The target is a bacterial DUF5615 domain-containing protein.

Target sequence: MKIKLYLNENLSDDIAKRLRADGIDAVSSHETGMDTRDDHTQMQFAVSRERAIVSINKKDFIRIHLEYLKNGREHWGVILSNDIDHSVIYRRLLRLVGMLQADDIKNQLRRLHDFRR

Starting minibinder sequence: MLEEARELLSKAKSKSGKSRKKLLKELAREFAIILLEILDKRDDDDDDEIEDFAYLYNRISGIGEISDDEAEKKGLEYYEKFLKALEEDIKRRQ

All structures and all gains or losses in binding described here are computational predictions, and none has been checked by experiment.

Trial 1 introduces L36F into the starting design, and the modelled interaction gets much weaker. Leu36, in binder helix 2, lies against target Arg63, Leu66, Glu67 and Lys70. With phenylalanine there, the binder can no longer be placed on the target with confidence. The larger, rigid ring probably does not fit the space leucine occupies. The starting design remains the running best.

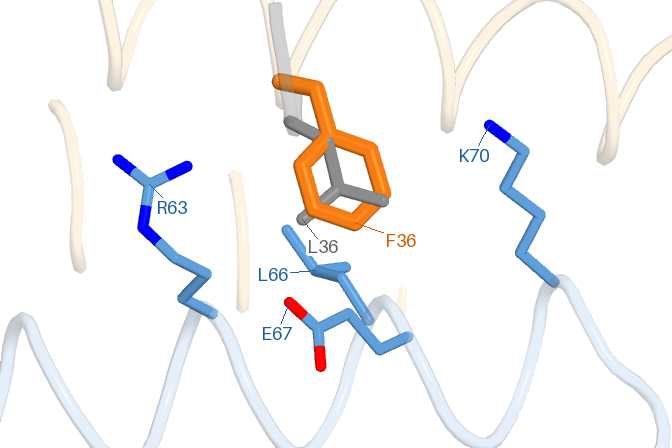
L36F with target Arg63, Leu66, Glu67 and Lys70; close-ups show the old side chain in gray, the new one in orange and target residues in blue. In every panel, a dashed line is a polar contact in that particular model; some don't hold up in repeat predictions, and the text doesn't count them.

In trial 2, R59S comes out ahead in the prediction. Neither arginine nor serine at this position in binder helix 3 keeps a stable contact with the target, so the contacts do not explain the gain. R59S is carried forward.

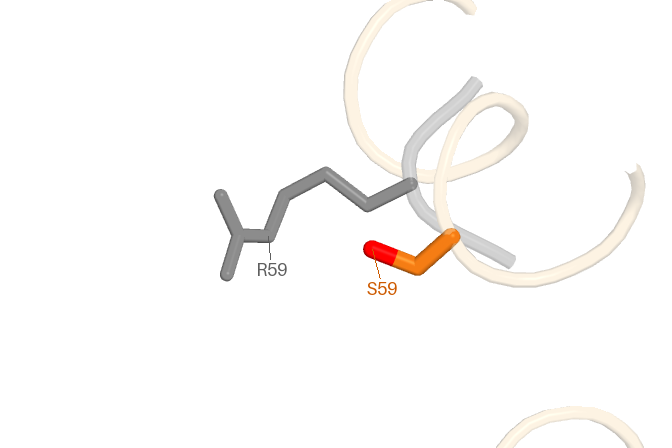
R59S, with no target residue near enough to be drawn.

Trial 3 combines I33S and D47I, and the modelled interaction gets much stronger. In helix 2, Ile33 rests against target Lys70, whereas Ser33 forms a hydrogen bond with it. In helix 3, Asp47 lies against target Lys59, and Ile47 keeps that contact while also reaching target Ile62. Elsewhere, binder Asp48 gains a salt bridge to target Lys58, while packing is lost between binder Leu36 and target Lys70 and between binder Asn58 and target Leu109. A hydroxyl plausibly suits the polar end of Lys70, and a branched hydrocarbon suits Ile62 and the aliphatic stem of Lys59, but the contributions cannot be separated. Both mutations join R59S in the running best.

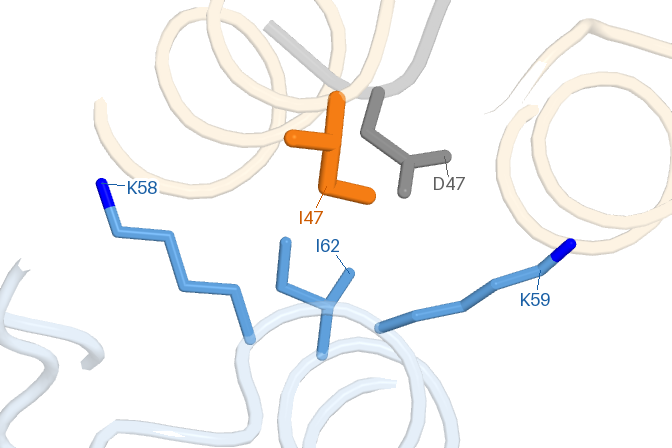
D47I with target Lys58, Lys59 and Ile62.

The pair D52A and Y55A, in trial 4, comes out far behind in the prediction. Both helix 3 residues engage target Arg111, Asp52 through a salt bridge and Tyr55 through packing. Ala52 only grazes the arginine, although Ala55 still contacts it, and binder Ala54 loses its contact with target Leu109. Arg111 seems to prefer an opposite charge, a broad aromatic face or both. Neither mutation is kept.

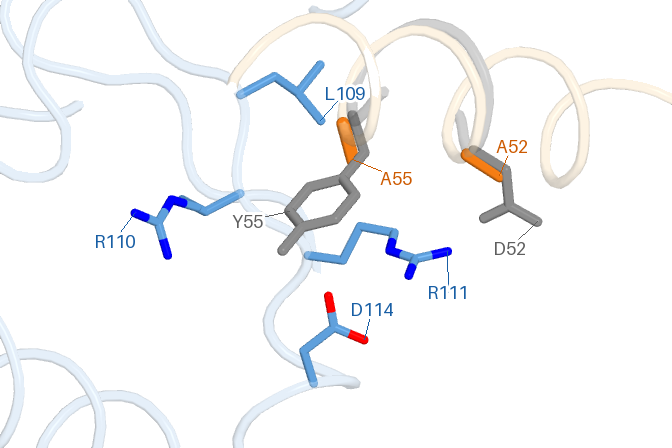
D52A and Y55A with target Leu109, Arg110, Arg111 and Asp114.

With R29Q in trial 5, the modelled interaction gets weaker. Arg29, in helix 2, lies against target Lys70. Gln29 preserves that contact and adds a hydrogen bond to the lysine's backbone. Binder Leu36 also regains contact with Lys70, but binder Leu39 loses target Ile62. The new hydrogen bond may be worth less than the hydrophobic packing given up further along the helix. Arg29 stays.

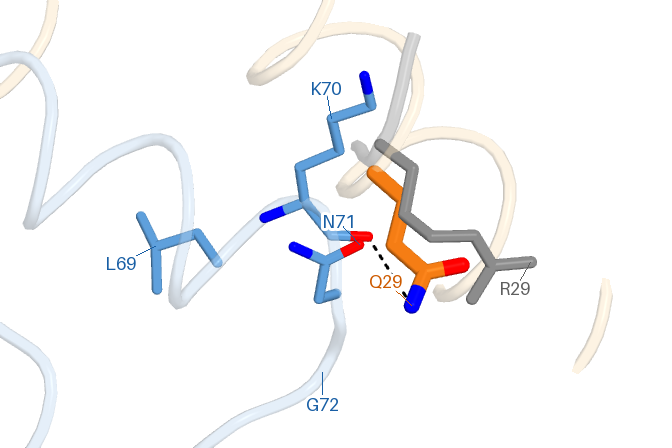
R29Q with target Leu69, Lys70, Asn71 and Gly72.

Trial 6 tests A54S, which comes out behind the running best in the prediction. Ala54, in helix 3, sits against target Leu109, whereas Ser54 only brushes target Ile62, His65, Leu66 and Leu109. The salt bridge from binder Asp48 to target Lys58 disappears, while binder Leu36 picks up target Lys70. A hydroxyl in these largely nonpolar surroundings probably gives up water without finding a good partner. Alanine is retained.

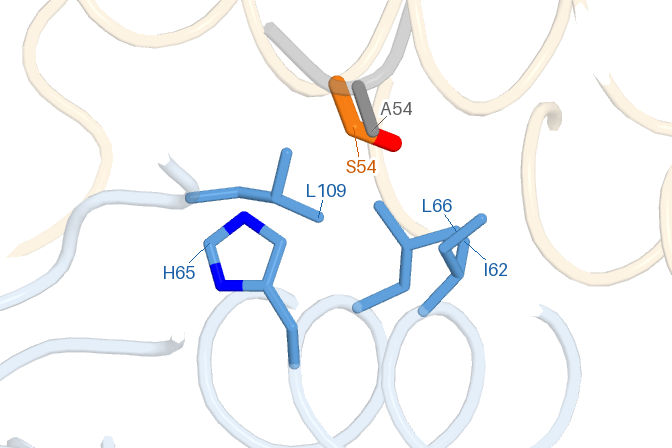
A54S with target Ile62, His65, Leu66 and Leu109.

In trial 7, E49A weakens the modelled interaction. This helix 3 position has no lasting target contact before or after the mutation. Removing negative charge from a helix that faces several basic target residues could matter, but the contacts themselves give no reason. The mutation is dropped.

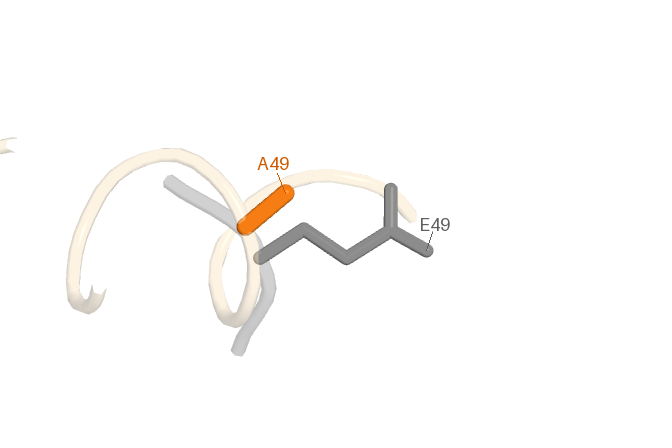
E49A, with no target residue close enough to show.

Trial 8 pairs N58S with S67D and comes out behind in the prediction. Like Asn58, Ser58 in helix 3 touches target Gln108 and hydrogen bonds to the backbone of target Leu109. Binder loop position 67 has no regular partner as either serine or aspartate. The surrounding packing shifts: binder Tyr55 gains target Leu109 and Arg110, binder Tyr57 gains target Leu66, and binder Ala54 loses Leu109. Helix 3 may be seated less favorably despite the added contacts. The running best is unchanged.

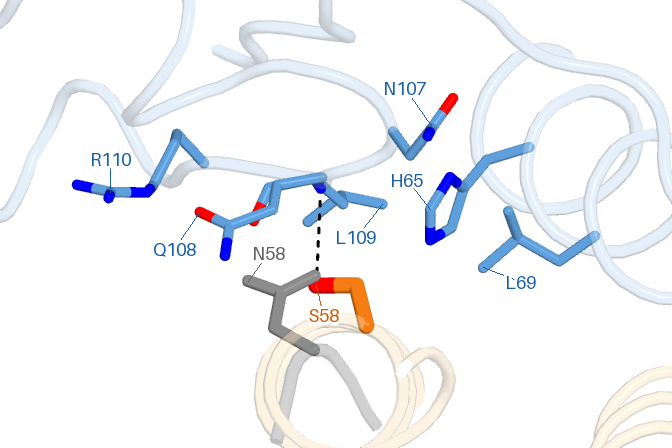
N58S with target His65, Leu69, Asn107, Gln108, Leu109 and Arg110.

For R20Q, in trial 9, the modelled interaction gets much weaker. Neither Arg20 nor Gln20, in helix 2, consistently touches the target, leaving this large effect unexplained by contacts. A role for the arginine in the binder's own fold is one possibility. Arg20 is kept.

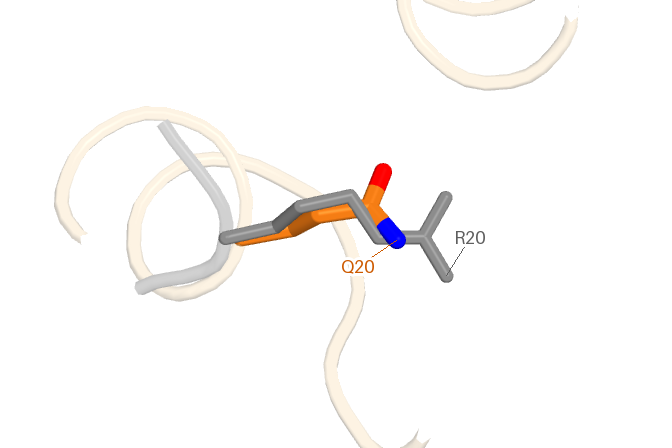
R20Q, with no target residue within drawing range.

Trial 10 makes L39V and E65Q, and the design comes out about level with the running best in the prediction. Leu39, in helix 2, contacts target Lys59, Ile62 and Arg63, and the shorter valine keeps all but Ile62. Binder Ile50 now meets Ile62, and binder Tyr57 meets target Leu66, which may compensate. Binder loop position 65 has no stable contact as glutamate or glutamine. The pair is tolerated but not carried forward.

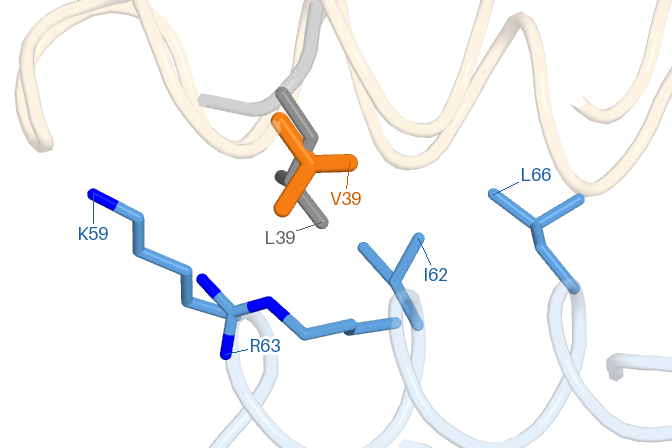
L39V with target Lys59, Ile62, Arg63 and Leu66.

Trial 11 applies N58S alone, and it comes out far behind in the prediction. Serine again preserves the contact with target Gln108 and the hydrogen bond to the backbone of target Leu109, and packing against Leu109 again passes from binder Ala54 to Tyr55. The shorter side chain may make that hydrogen bond only by shifting the helix. The milder loss in trial 8 suggests that S67D partly offsets the cost, though no direct contact shows how. Asn58 remains.

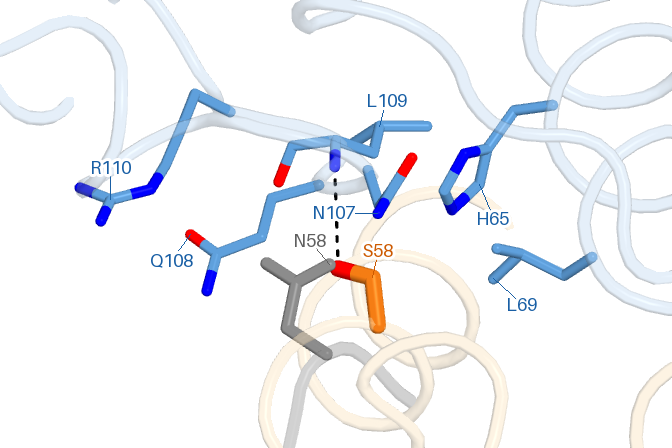
N58S alongside target His65, Leu69 and Asn107 through Arg110.

When K22R accompanies A54S in trial 12, the modelled interaction gets weaker. Position 22, in binder helix 2, forms no persistent target contact with either basic side chain. Ser54 once more trades alanine's packing against target Leu109 for glancing contacts with target Ile62, His65, Leu66 and Leu109. The resemblance to trial 6 suggests that A54S is enough to account for the loss. Both mutations are discarded.

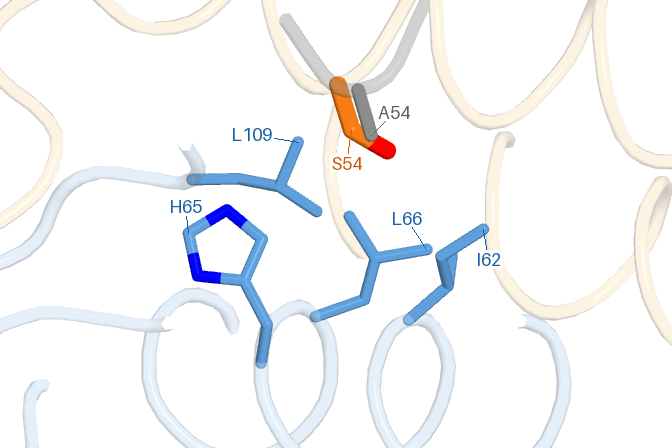
A54S alongside target Ile62, His65, Leu66 and Leu109.

Trial 13 introduces Y55P and I63V, which together come out far behind in the prediction. Tyr55 lies against target Arg111, but Pro55 has no stable partner. Binder loop residue 63 leaves target Asn107 for target Gly72 and Glu74. Along helix 3, Asp48, Glu51 and Ala54 lose target Lys58, Ile62 and Leu109, respectively. Binder Arg42 gains a backbone hydrogen bond with target Lys59, and binder Tyr57 reaches target His65. Proline lacks the amide hydrogen that a helix uses, so distortion of helix 3 is a likely cause, although a contribution from I63V cannot be excluded. The running best stands.

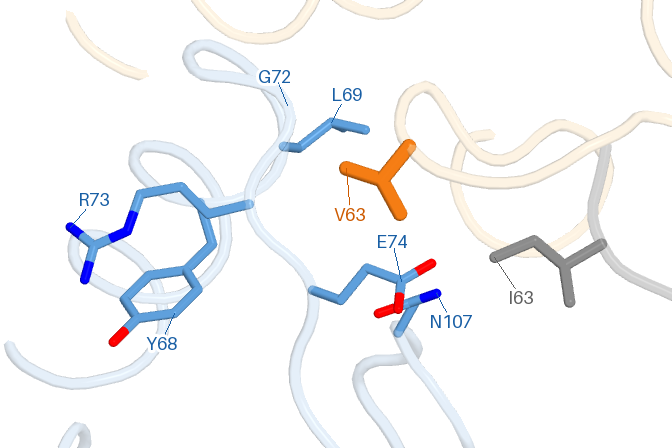
I63V, with the old binder superimposed on the new pose, near target Tyr68, Leu69, Gly72, Arg73, Glu74 and Asn107.

In trial 14, S61A makes the modelled interaction much weaker. This loop residue has no regular target contact in either form, yet binder Ala54 loses its contact with target Leu109. The serine hydroxyl may help organize the end of helix 3 and so position the interface indirectly. Ser61 is retained.

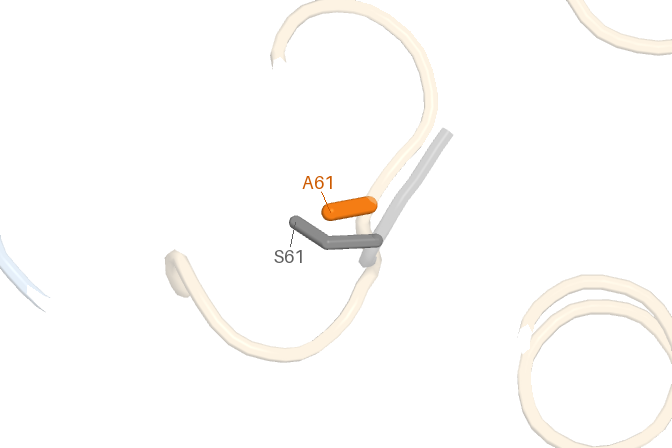
S61A, with no target residue near enough to appear.

E65A, in trial 15, comes out behind in the prediction. Glu65, in a binder loop, has no stable target partner, and Ala65 only skims target Asn107, so the contacts explain little. Since glutamine is tolerated alongside L39V in trial 10, a longer polar side chain may matter more here than the charge. Glu65 stays.

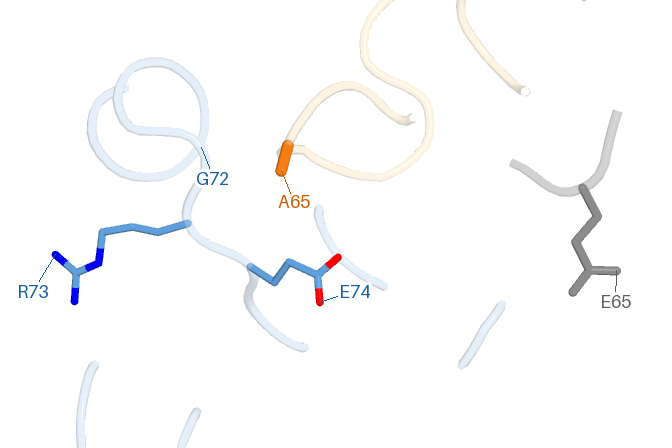
E65A, with the old binder superimposed on the new pose, near target Gly72, Arg73 and Glu74.

Trial 16 combines L39R with D52V, and the modelled interaction gets much weaker. Arg39 still contacts target Lys59 and Ile62 and adds a hydrogen bond to the Lys59 backbone, but loses target Arg63. Val52 cannot form aspartate's salt bridge and scarcely reaches target Arg111. Binder Asp44 loses its salt bridge to Lys59, and binder Ala54 and Tyr55 lose target Leu109 and Arg111, while binder Leu36 regains target Lys70. Adding a positive charge and removing a negative one both seem ill suited to this basic surface, though their effects are not isolated. Neither mutation is kept.

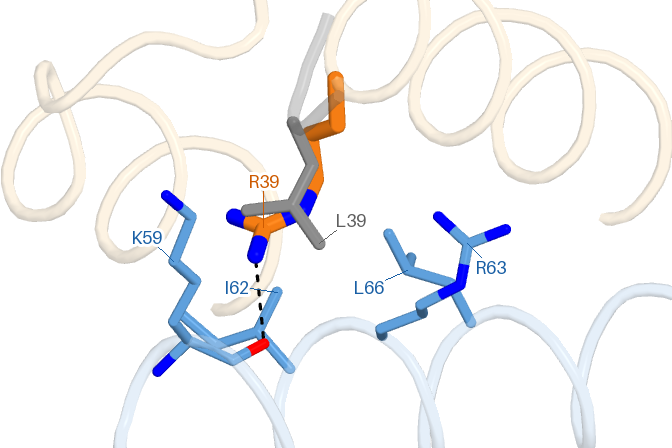
L39R with target Lys59, Ile62, Arg63 and Leu66.

The best design overall is that of trial 3, carrying I33S, D47I and R59S. It comes out far ahead of the starting design in the prediction, and its interface is modelled with confidence.

Final sequence: MLEEARELLSKAKSKSGKSRKKLLKELAREFASILLEILDKRDDDDIDEIEDFAYLYNSISGIGEISDDEAEKKGLEYYEKFLKALEEDIKRRQ

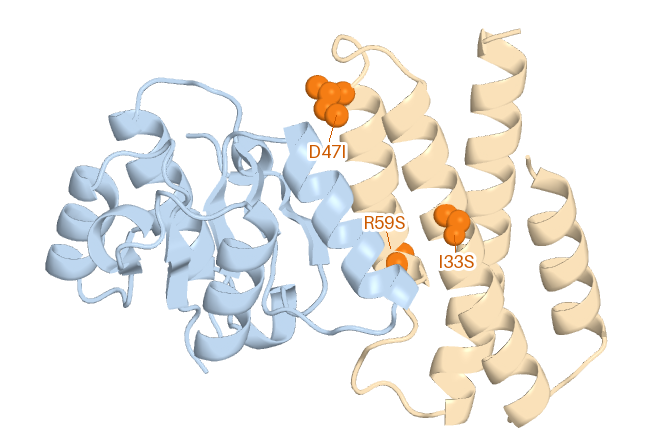
The final complex, with the target in pale blue, the binder in pale orange and the side chains changed by I33S, D47I and R59S as orange spheres.

The predictions favor a binder that covers the target's nonpolar residues and meets the surrounding basic ones with acids. On helix 2, aliphatic Leu35, Leu36 and Leu39 cover the region around target Ile62 and Leu66, while Arg29, Ala32 and the small polar Ser33 engage target Lys70. On helix 3, hydrophobic Ile47 reaches target Ile62, small nonpolar Ala54 fits against target Leu109, and aromatic Tyr55 and Tyr57 meet target Arg111 and Leu69. Binder Asn58 hydrogen bonds to the Leu109 backbone and is preferred to serine. The salt bridges run from binder Asp40 to target Arg63, Asp44 to target Lys59, Asp48 and Glu51 to target Lys58, and Asp52 to target Arg111.

The predictions disfavor a bulky ring at binder position 36, a hydroxyl at 54 and glutamine at 29. Paired mutations also argue against stripping away the partners of target Arg111, putting proline in helix 3 or placing a positive charge at binder position 39. Away from direct contact, they favor serine over arginine at binder position 59 and retention of binder Arg20, Glu49 and Ser61, with a polar residue at 65, so a position that does not touch the target should not be assumed free to change.